# Reading a nanobody interface, one mutation at a time

The target is the carboxypeptidase regulatory-like domain-containing protein from a Planctomycetaceae bacterium, and the binder is a nanobody.

Target sequence: MKKLHCFILFFSLTAFLGCGGKYPLTGKVTFSDDGSPIPECIVFFVKDTFLAQGNVIKADGTYLVGSTGLKDGLPPGEYQVYIAGAQNVTTTPQGENIYTSQIDDKYRSVETSGLAFTVDGKKRRFDIQLDRAPQTGK

Starting binder sequence: QVQLVESGGGLVRTGGSLRLSCAASGSISSINLAKWYRQAPGLQREWIATILSGGRVLYASSVEGRFTGSRENEETVYLYLNNLEPEDTAVYYCEVLTDSTIYYYWGQGTQVTVSS

Predicted complex (target, then binder):
């Protein structure tokens, strides 16, 4: 078990409190209209000066917090959430890259996303439904 | 290959100020998030600031109130270093994540040297 050293030391209240308080988190990122997965995005969790990320690691939209290089979950508290990725890249015949968002731009900032999640050790799952970007040129 | 270029470092006296810049050597999609780090000789790399999409900045406690991160535009960020102290002497690096989820990791860095 990861963090077993801290868990074993929970008989020491101070050591347990010093090492504990991070909880694993998983979920799926999908489109709100049809439930289809969004496999190429990153979910950011922001609390005060703390930032964590969950990369989507599966084609079904599944993400894990700390899935790359991190061995911890999230400390308890209330998090603002925002989204990176979910962007198409097309290359013009002239060799220019054109980037277009698959999701509404409101999700790109904690101030506009409307996404939040509370880590309290009880819920280990946060599923996220995102509105598609408005169609252009129609 | 596109690389990040940190610039704006230099030699400054205690209490002085510098502005660091981080930009790509070529075209990238818009920056979602940028991080500033520093590394003094023989020490581990230290996170100092994260500039989020939308312009909110998170600071390490060691620099809060003295350093200010900001965006110049969609492809360039700054770090303003104020009230510098000798302990701020380090090579400063940036790391960028774009909206297309491409990471660009630090380049050669920019040296900041603060003399007494």
């Amino acid at each position: 078990m990861k963090k077993l050293h801290c868990f074993i030391l929970f008989f020491s209240l101070t050591a347990f409190l010093g090492c504990g308080g991070k909880y694993p988190l998983t979920g799926k990122v999908t489109f709100s209209d049809d439930g289809s997965p969004i496999p190429e995005c990153i979910v950011f969790f922001v609390k005060d000066t703390f930032l964590a990320q969950g990369n989507v690691i599966k084609a079904d939209g599944t993400y894990l917090v700390g899935s790359t290089g991190l061995k911890d979950g999230l400390p308890p508290g209330e998090y603002q959430v925002y989204i990176a990725g979910a962007q198409n890249v097309t290359t013009t015949p002239q060799g220019e890259n054109i980037y277009t968002s698959q999701i509404d731009d409101k999700y790109r900032s904690v101030e506009t996303s409307g996404l939040a999640f509370t880590v309290d050790g009880k819920k280990r799952r946060f599923d996220i439904q995102l509105d598609r970007a408005p169609q252009t040129g129609k | 290959q596109v690389q990040l270029v940190e610039s704006g470092g230099g030699l400054v006296r205690t209490g002085g100020s510098l502005r660091l810049s981080c930009a790509a050597s070529g075209s990238i999609s818009s920056i979602n998030l940028a991080k500033w780090y520093r590394q003094a000789p023989g020490l581990q790399r230290e996170w100092i600031a994260t500039i989020l999409s939308g312009g909110r900045v998170l600071y390490a406690s060691s620099v809060e109130g003295r350093f200010t991160g900001s965006r110049e535009n969609e492809e360039t960020v700054y770090l303003y270093l104020n009230n510098l102290e000798p302990e701020d002497t380090a090579v400063y690096y940036c790391e960028v994540l774009t909206d297309s989820t491409i990471y660009y990791y630090w380049g050669q860095g920019t040296q900041v040297t603060v003399s007494s």

Every structure and every binding outcome below is computed by a model that judges the interface; nothing has been measured in a lab. Residues are numbered sequentially along each chain. "The reference" means the best design so far, beginning with the starting binder.

## CDR1 and CDR2: positions 29, 32, 33, 53 and 58

Assess whether combining Ser29 to Phe, Leu33 to Met and Ser53 to Asp damages binding to the target.

Result: It does; predicted binding suffers, and the reference stays. In the reference, binder Ser29 rests against target Tyr99, Leu33 sits on target Phe44, and the side chain of Ser53 hydrogen-bonds to the backbone of target Arg108. The model can't place the new side chains with confidence, so their contacts can't be read. Three contact points change at once, and nothing here says which one matters most.

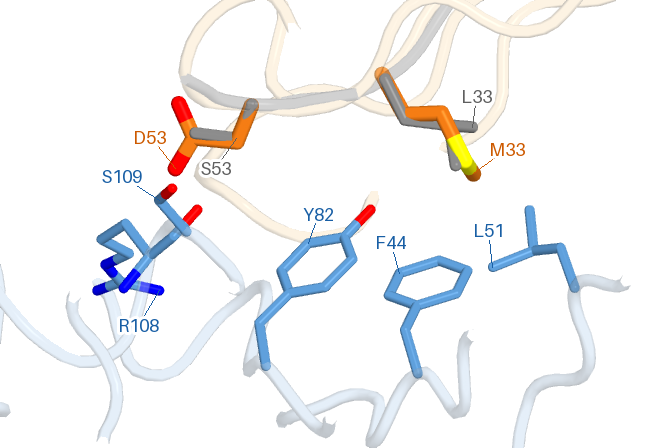
Ser53 to Asp and Leu33 to Met, laid onto the earlier design's pose, with old side chains in gray, new ones in orange and target residues including Phe44, Tyr82 and Arg108 in blue. Here and below, any dashes link polar atoms that lie close in one sampled model; a bond that most other predictions lack is treated as absent in the text.

Which direction does binding move with Asn32 to Tyr?

Result: Downward, by prediction, so the starting binder remains the reference. Asn32, in CDR1, hydrogen-bonds to target Tyr82 and also packs against Tyr82 and Ala84. Tyrosine can hydrogen-bond too, but it is much larger, and a likely reason for the loss is that this spot has little room for the extra bulk. The variant's own pose is uncertain, so that remains an inference.

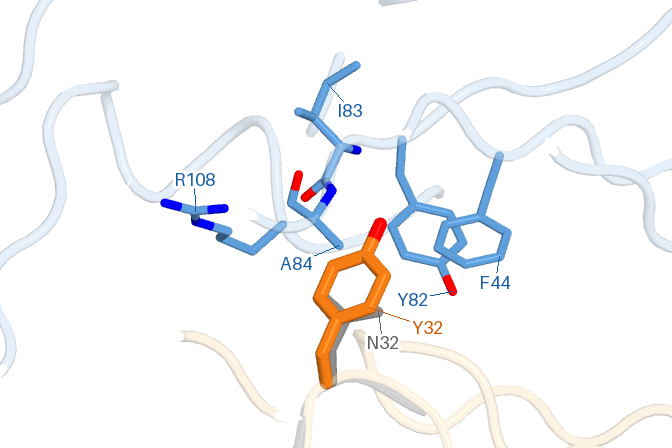
Asn32 to Tyr, laid onto the earlier design's pose, near target residues Phe44, Tyr82 and Ala84.

What happens to binding in the Leu58 to Trp variant?

Result: It likely goes down, and the mutation is not carried forward. Leu58, at the end of CDR2, packs on target Val46 and Thr49. Tryptophan is also hydrophobic, so greasiness alone doesn't seem to be enough; its size is the probable problem. The model gives no dependable position for the new ring.

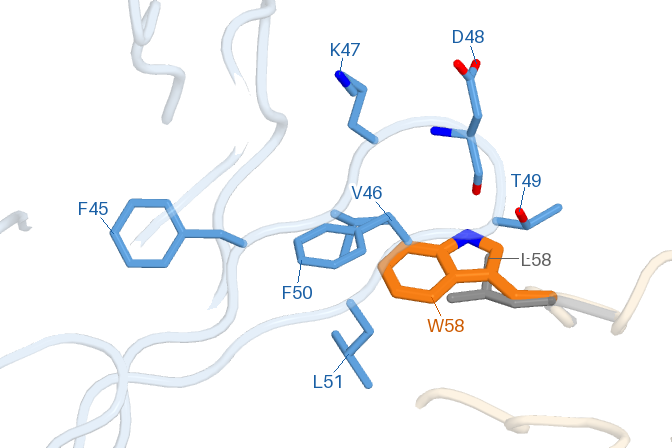
Leu58 to Trp, laid onto the earlier design's pose, near target residues Val46, Thr49 and Leu51.

## The CDR3 loop: positions 99 and 103

So if I introduce Asp99 to Glu, does binding go down?

Result: No, it goes up, and the predicted gain is large. This candidate becomes the reference. Both side chains are negatively charged, but glutamate is longer. Asp99 pairs backbone to backbone with target Gly85, whereas the backbone of Glu99 bonds to target Gln87. Elsewhere in the loop, Ile102 now packs on target Ile42 and Tyr104 hydrogen-bonds to target Gln53. Against that, Ser29, Asn32 and Leu52 each lose a packing contact. The traffic runs both ways, so the contacts don't explain the size of the gain.

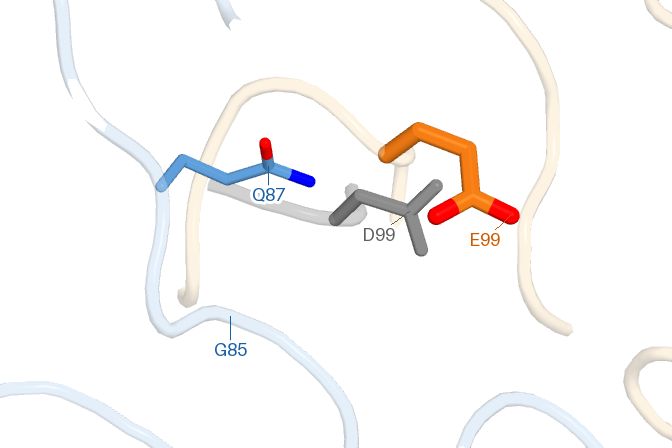
Asp99 to Glu, near target residues Gly85 and Gln87.

Claim: the Tyr103 to Arg variant is a better binder than the reference. Agree or disagree?

Result: Agree; it is predicted to bind far better, and it becomes the new reference. In the starting design Tyr103 touches target Ile42 and Gln53, but once Glu99 is in place it has no steady contact with the target. Arg103 has none either. The backbone bond from Glu99 to target Gln87 even disappears. The listed contacts therefore leave this improvement unexplained.

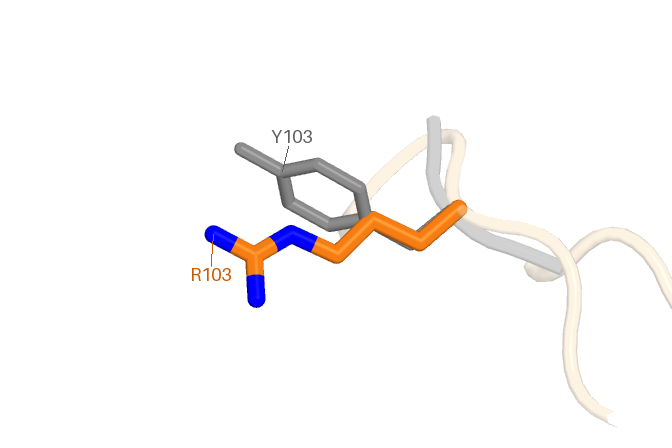
Tyr103 to Arg, with no target residue close enough to be drawn.

## Where CDR3 meets positions 33, 54 and 56

Assess whether combining Leu33 to Tyr, Glu99 to Gln and Ser100 to Gly damages binding to the target.

Result: It does; predicted binding falls a long way, and the reference holds. In that reference, the side chain of Glu99 hydrogen-bonds to the backbone of target Gly85 and forms a salt bridge with target Arg108. Gln99 keeps only a backbone-to-backbone bond with Gly85. Ser100 packs on target Tyr99, while Gly100 makes only glancing contact. Tyr33 still covers target Phe44 and adds Leu51. One plausible factor is that neutral glutamine can't replace the salt bridge, but the three mutations aren't separated here.

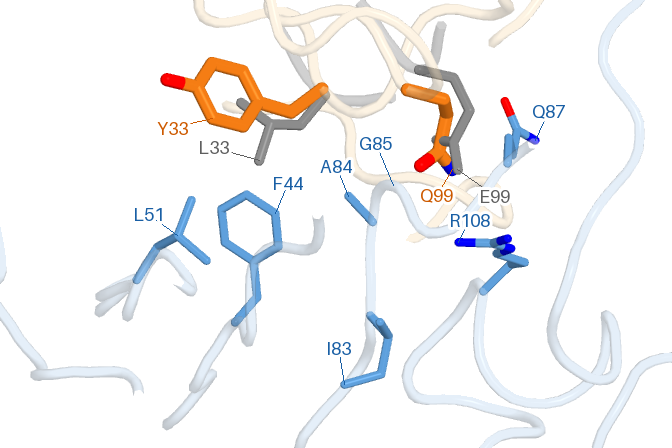
Glu99 to Gln and Leu33 to Tyr, near target residues Phe44, Leu51, Gly85 and Arg108.

Which direction does binding move with Gly54 to Arg, Arg56 to Leu and Tyr104 to Ile together?

Result: Sharply downward, according to the model, so none of the three is kept. Arg56, in CDR2, is a busy residue: it hydrogen-bonds to target Gln80, packs on Val110 and forms a salt bridge with Glu111. Tyr104 hydrogen-bonds to and packs on target Gln53. Gly54 only grazes Ser109 and Glu111. Leucine and isoleucine can't make side-chain hydrogen bonds, which probably contributes to the drop. The variant's pose is too uncertain to say more.

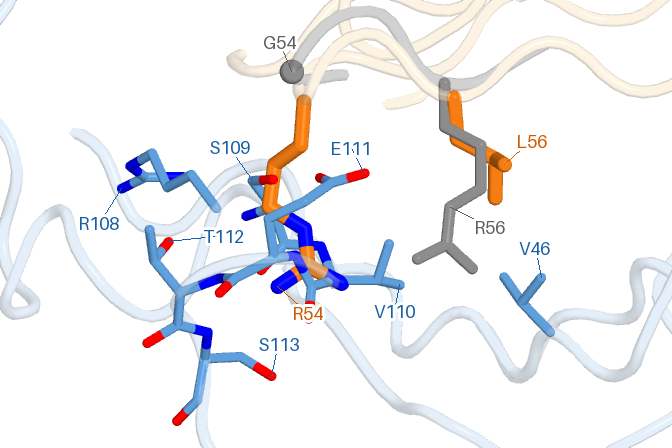
Arg56 to Leu and Gly54 to Arg, laid onto the earlier design's pose, near target residues Arg108, Val110 and Glu111.

What happens to binding in the variant with Leu33 to Val, Leu97 to Val and Tyr104 to Thr?

Result: It likely goes down, and the reference is unchanged. Val33 still packs on target Phe44. Val97 has only a light touch on Ile42 and Phe44, where Leu97 packs firmly, and Thr104 loses the steady contact with Gln53. All three side chains shrink, so a thinner interface is a reasonable inference, though no single mutation can be blamed.

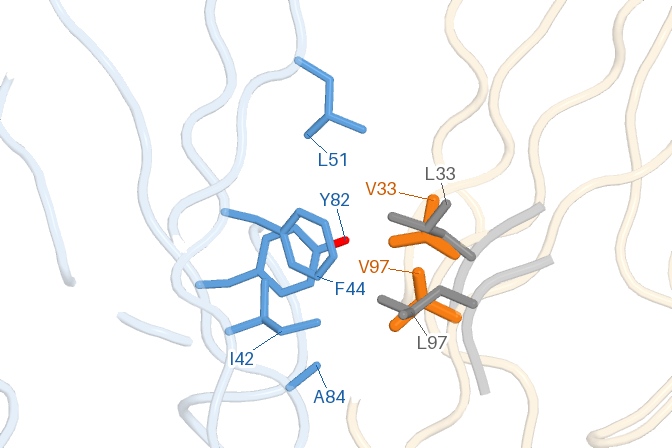
Leu33 to Val and Leu97 to Val, near target residues Ile42, Phe44 and Leu51.

So if I introduce Leu33 to Val alone, does binding go down?

Result: Yes, it drops in the prediction, and leucine stays. Val33 keeps its packing on target Phe44, but Ile102, over in CDR3, no longer packs on target Cys41. Valine is the smaller side chain, so it may simply fill this part of the interface less well.

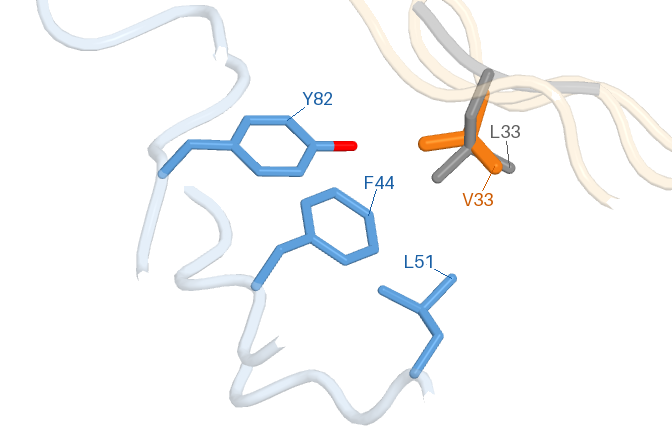
Leu33 to Val, near target residues Phe44, Leu51 and Tyr82.

## Polar anchors and the CDR3 tip: positions 32, 99, 102 and 104

Claim: the variant with Asn32 to Gln, Val57 to Ile and Tyr104 to Asp is a better binder than the reference. Agree or disagree?

Result: Disagree; it is predicted to bind far worse, and it is set aside. Asn32 hydrogen-bonds to target Tyr82, and Tyr104 both bonds to and packs on target Gln53. Val57 has no steady target contact. Aspartate lacks tyrosine's aromatic ring, so lost packing at position 104 may be part of the cost. The new side chains can't be placed reliably, and the mutations aren't tested apart.

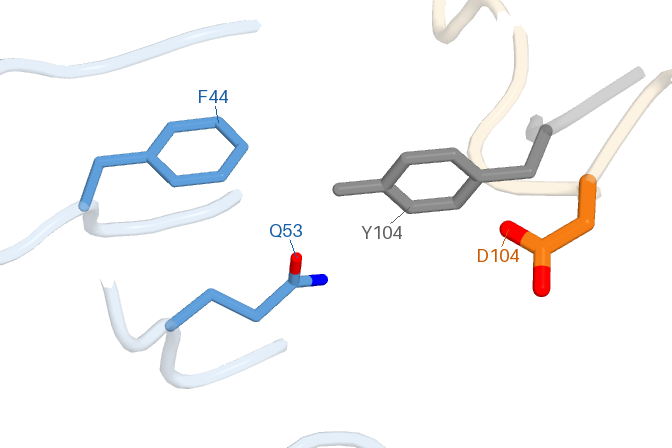
Tyr104 to Asp, laid onto the earlier design's pose, near target residues Phe44 and Gln53.

Assess whether combining Asn32 to Leu, Ser100 to Asp and Ile102 to Val damages binding to the target.

Result: It does; the predicted loss is large, and the reference remains. Before the change, Asn32 bonds to target Tyr82, Ser100 packs on target Tyr99, and Ile102 packs on target Glu40, Cys41 and Ile42. Leucine has no polar group to replace asparagine's hydrogen bond, which may explain some of the fall. With no trustworthy pose for the variant, the shares of the other two stay unknown.

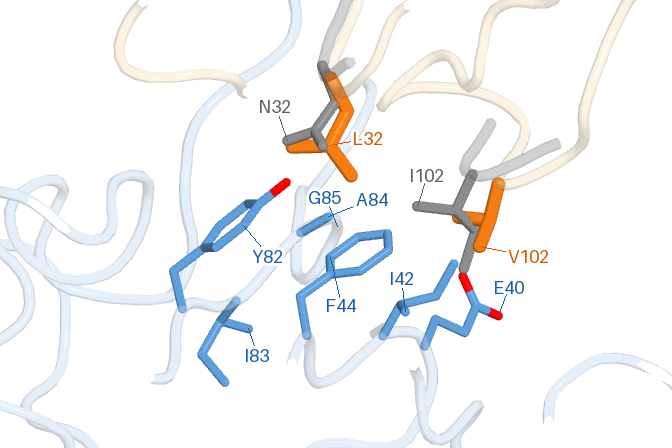
Ile102 to Val and Asn32 to Leu, laid onto the earlier design's pose, near target residues Ile42, Tyr82 and Ala84.

Which direction does binding move with Glu99 to Asp?

Result: Downward, the model expects, so glutamate is retained. Glu99 has its side-chain bond to the backbone of target Gly85 and its salt bridge with target Arg108. Asp99 only brushes Gly85 and Gln87. The charge is the same, so the shorter reach of aspartate is the likely reason.

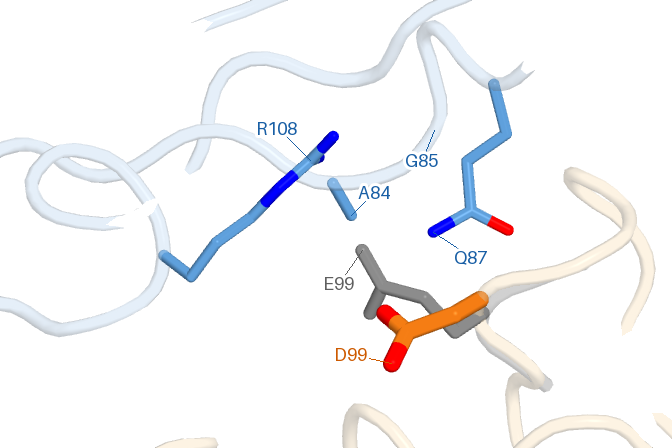
Glu99 to Asp, near target residues Gly85, Gln87 and Arg108.

What happens to binding in the variant with Ile28 to Asn, Ser30 to Gly and Ile102 to Leu?

Result: It likely goes up, and this candidate becomes the reference. Ile28 has no steady target contact, but the side chain of Asn28 hydrogen-bonds to the backbone of target Asn97 and the residue packs on Tyr99. Leu102 still packs on target Ile42 and exchanges Glu40 and Cys41 for Ala84 and Gly85. Position 30 is without steady contact both before and after. Framework Trp47 gains packing on target Thr49, while the salt bridge from Glu99 to Arg108 is lost. The new polar contact at position 28 is a plausible contributor, but the gain belongs to the set.

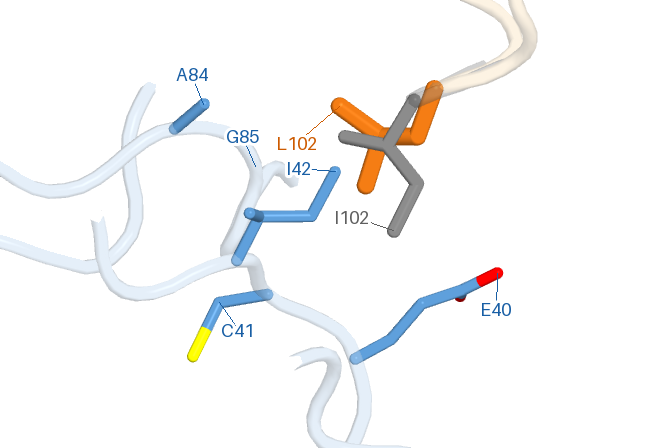
Ile102 to Leu, near target residues Ile42, Ala84 and Gly85.

## Positions 32, 33, 97 and 104 around the new loop

So if I introduce Leu33 to Val into this reference, does binding go down?

Result: No, it holds about steady in the prediction, and the reference keeps Leu33. Either side chain packs on target Phe44. Since the same mutation is unfavorable in the earlier reference, its cost seems to depend on the surrounding residues. Which neighboring change makes the difference isn't resolved.

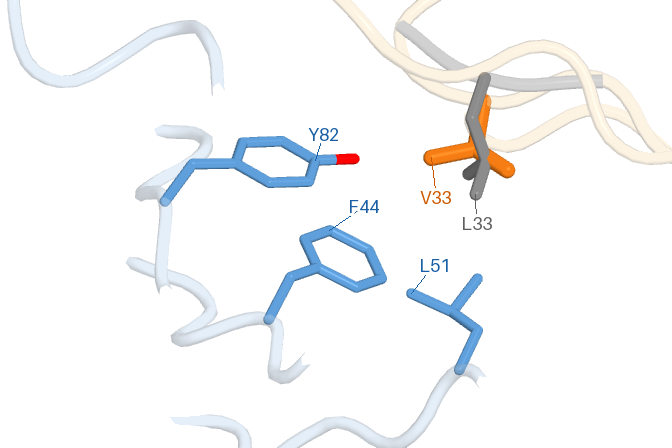
Leu33 to Val, near target residues Phe44, Leu51 and Tyr82.

Claim: the variant with Asn32 to Ser, Leu97 to Phe and Tyr104 to Val is a better binder than the reference. Agree or disagree?

Result: Disagree; the model predicts far worse binding, and the reference stands. Asn32 bonds to target Tyr82, Leu97 packs on target Ile42 and Phe44, and Tyr104 bonds to and packs on Gln53. Valine can't supply a side-chain hydrogen bond at 104, one probable weakness among three simultaneous changes. The variant's contacts can't be read with confidence.

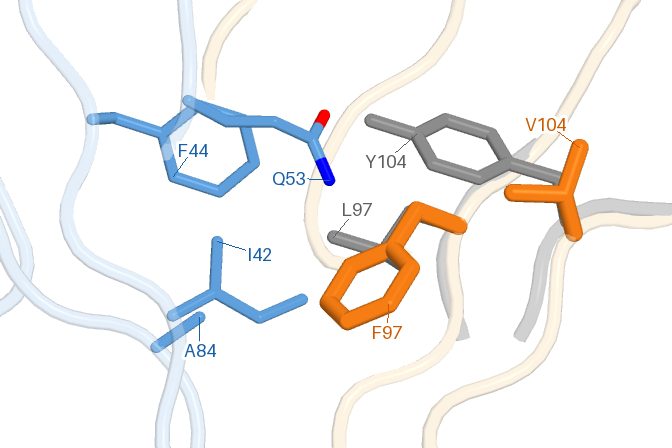
Leu97 to Phe and Tyr104 to Val, laid onto the earlier design's pose, near target residues Ile42, Phe44 and Gln53.

## The complete design

The overall best is the reference carrying Asp99 to Glu, Tyr103 to Arg, Ile28 to Asn, Ser30 to Gly and Ile102 to Leu. It is predicted to bind far better than the starting binder.

Final binder sequence: QVQLVESGGGLVRTGGSLRLSCAASGSNSGINLAKWYRQAPGLQREWIATILSGGRVLYASSVEGRFTGSRENEETVYLYLNNLEPEDTAVYYCEVLTESTLRYYWGQGTQVTVSS

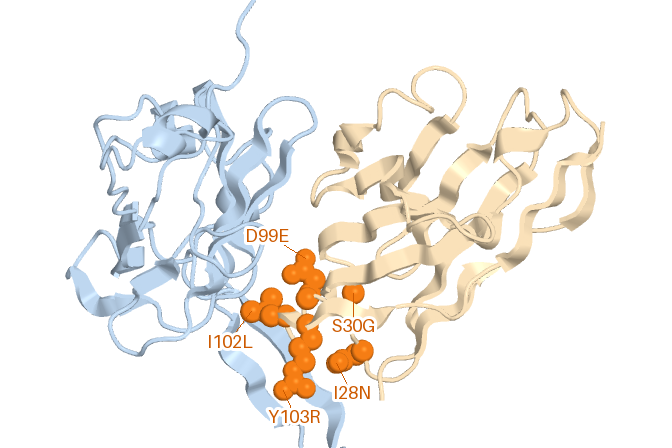
The whole final complex, with the target in pale blue, the binder in pale orange and the side chains that differ from the start as orange spheres.

## What this target wants from a binder

The predictions favor a hydrophobic center of modest size. Leu33, Leu52, Leu58, Leu97 and Leu102 cover a target patch that includes Ile42, Phe44, Val46 and Leu51. Avoid tryptophan at 58, which is unfavorable on its own. Position 33 accepts valine only in the later setting. Valine or phenylalanine at 97 appears only in losing combinations, so the case against them is weaker.

Around that center, the predictions favor specific polar side chains. Keep Asn32 for target Tyr82: tyrosine loses alone, and glutamine, leucine and serine all occur in losing groups. Keep Tyr104, which offers both a ring and a hydrogen bond to target Gln53; every group that replaces it does worse. Arg56, Ser53 and Ser100 also make useful contacts, though their replacements are never tested alone. Asn28 adds a polar contact at the edge, with its credit shared.

In CDR3, glutamate is favored over aspartate at 99 in both direct comparisons, even though its salt bridge is absent from the final model. Arginine is strongly favored over tyrosine at 103 without touching the target. Both are reminders that a contact list is only part of what a prediction weighs.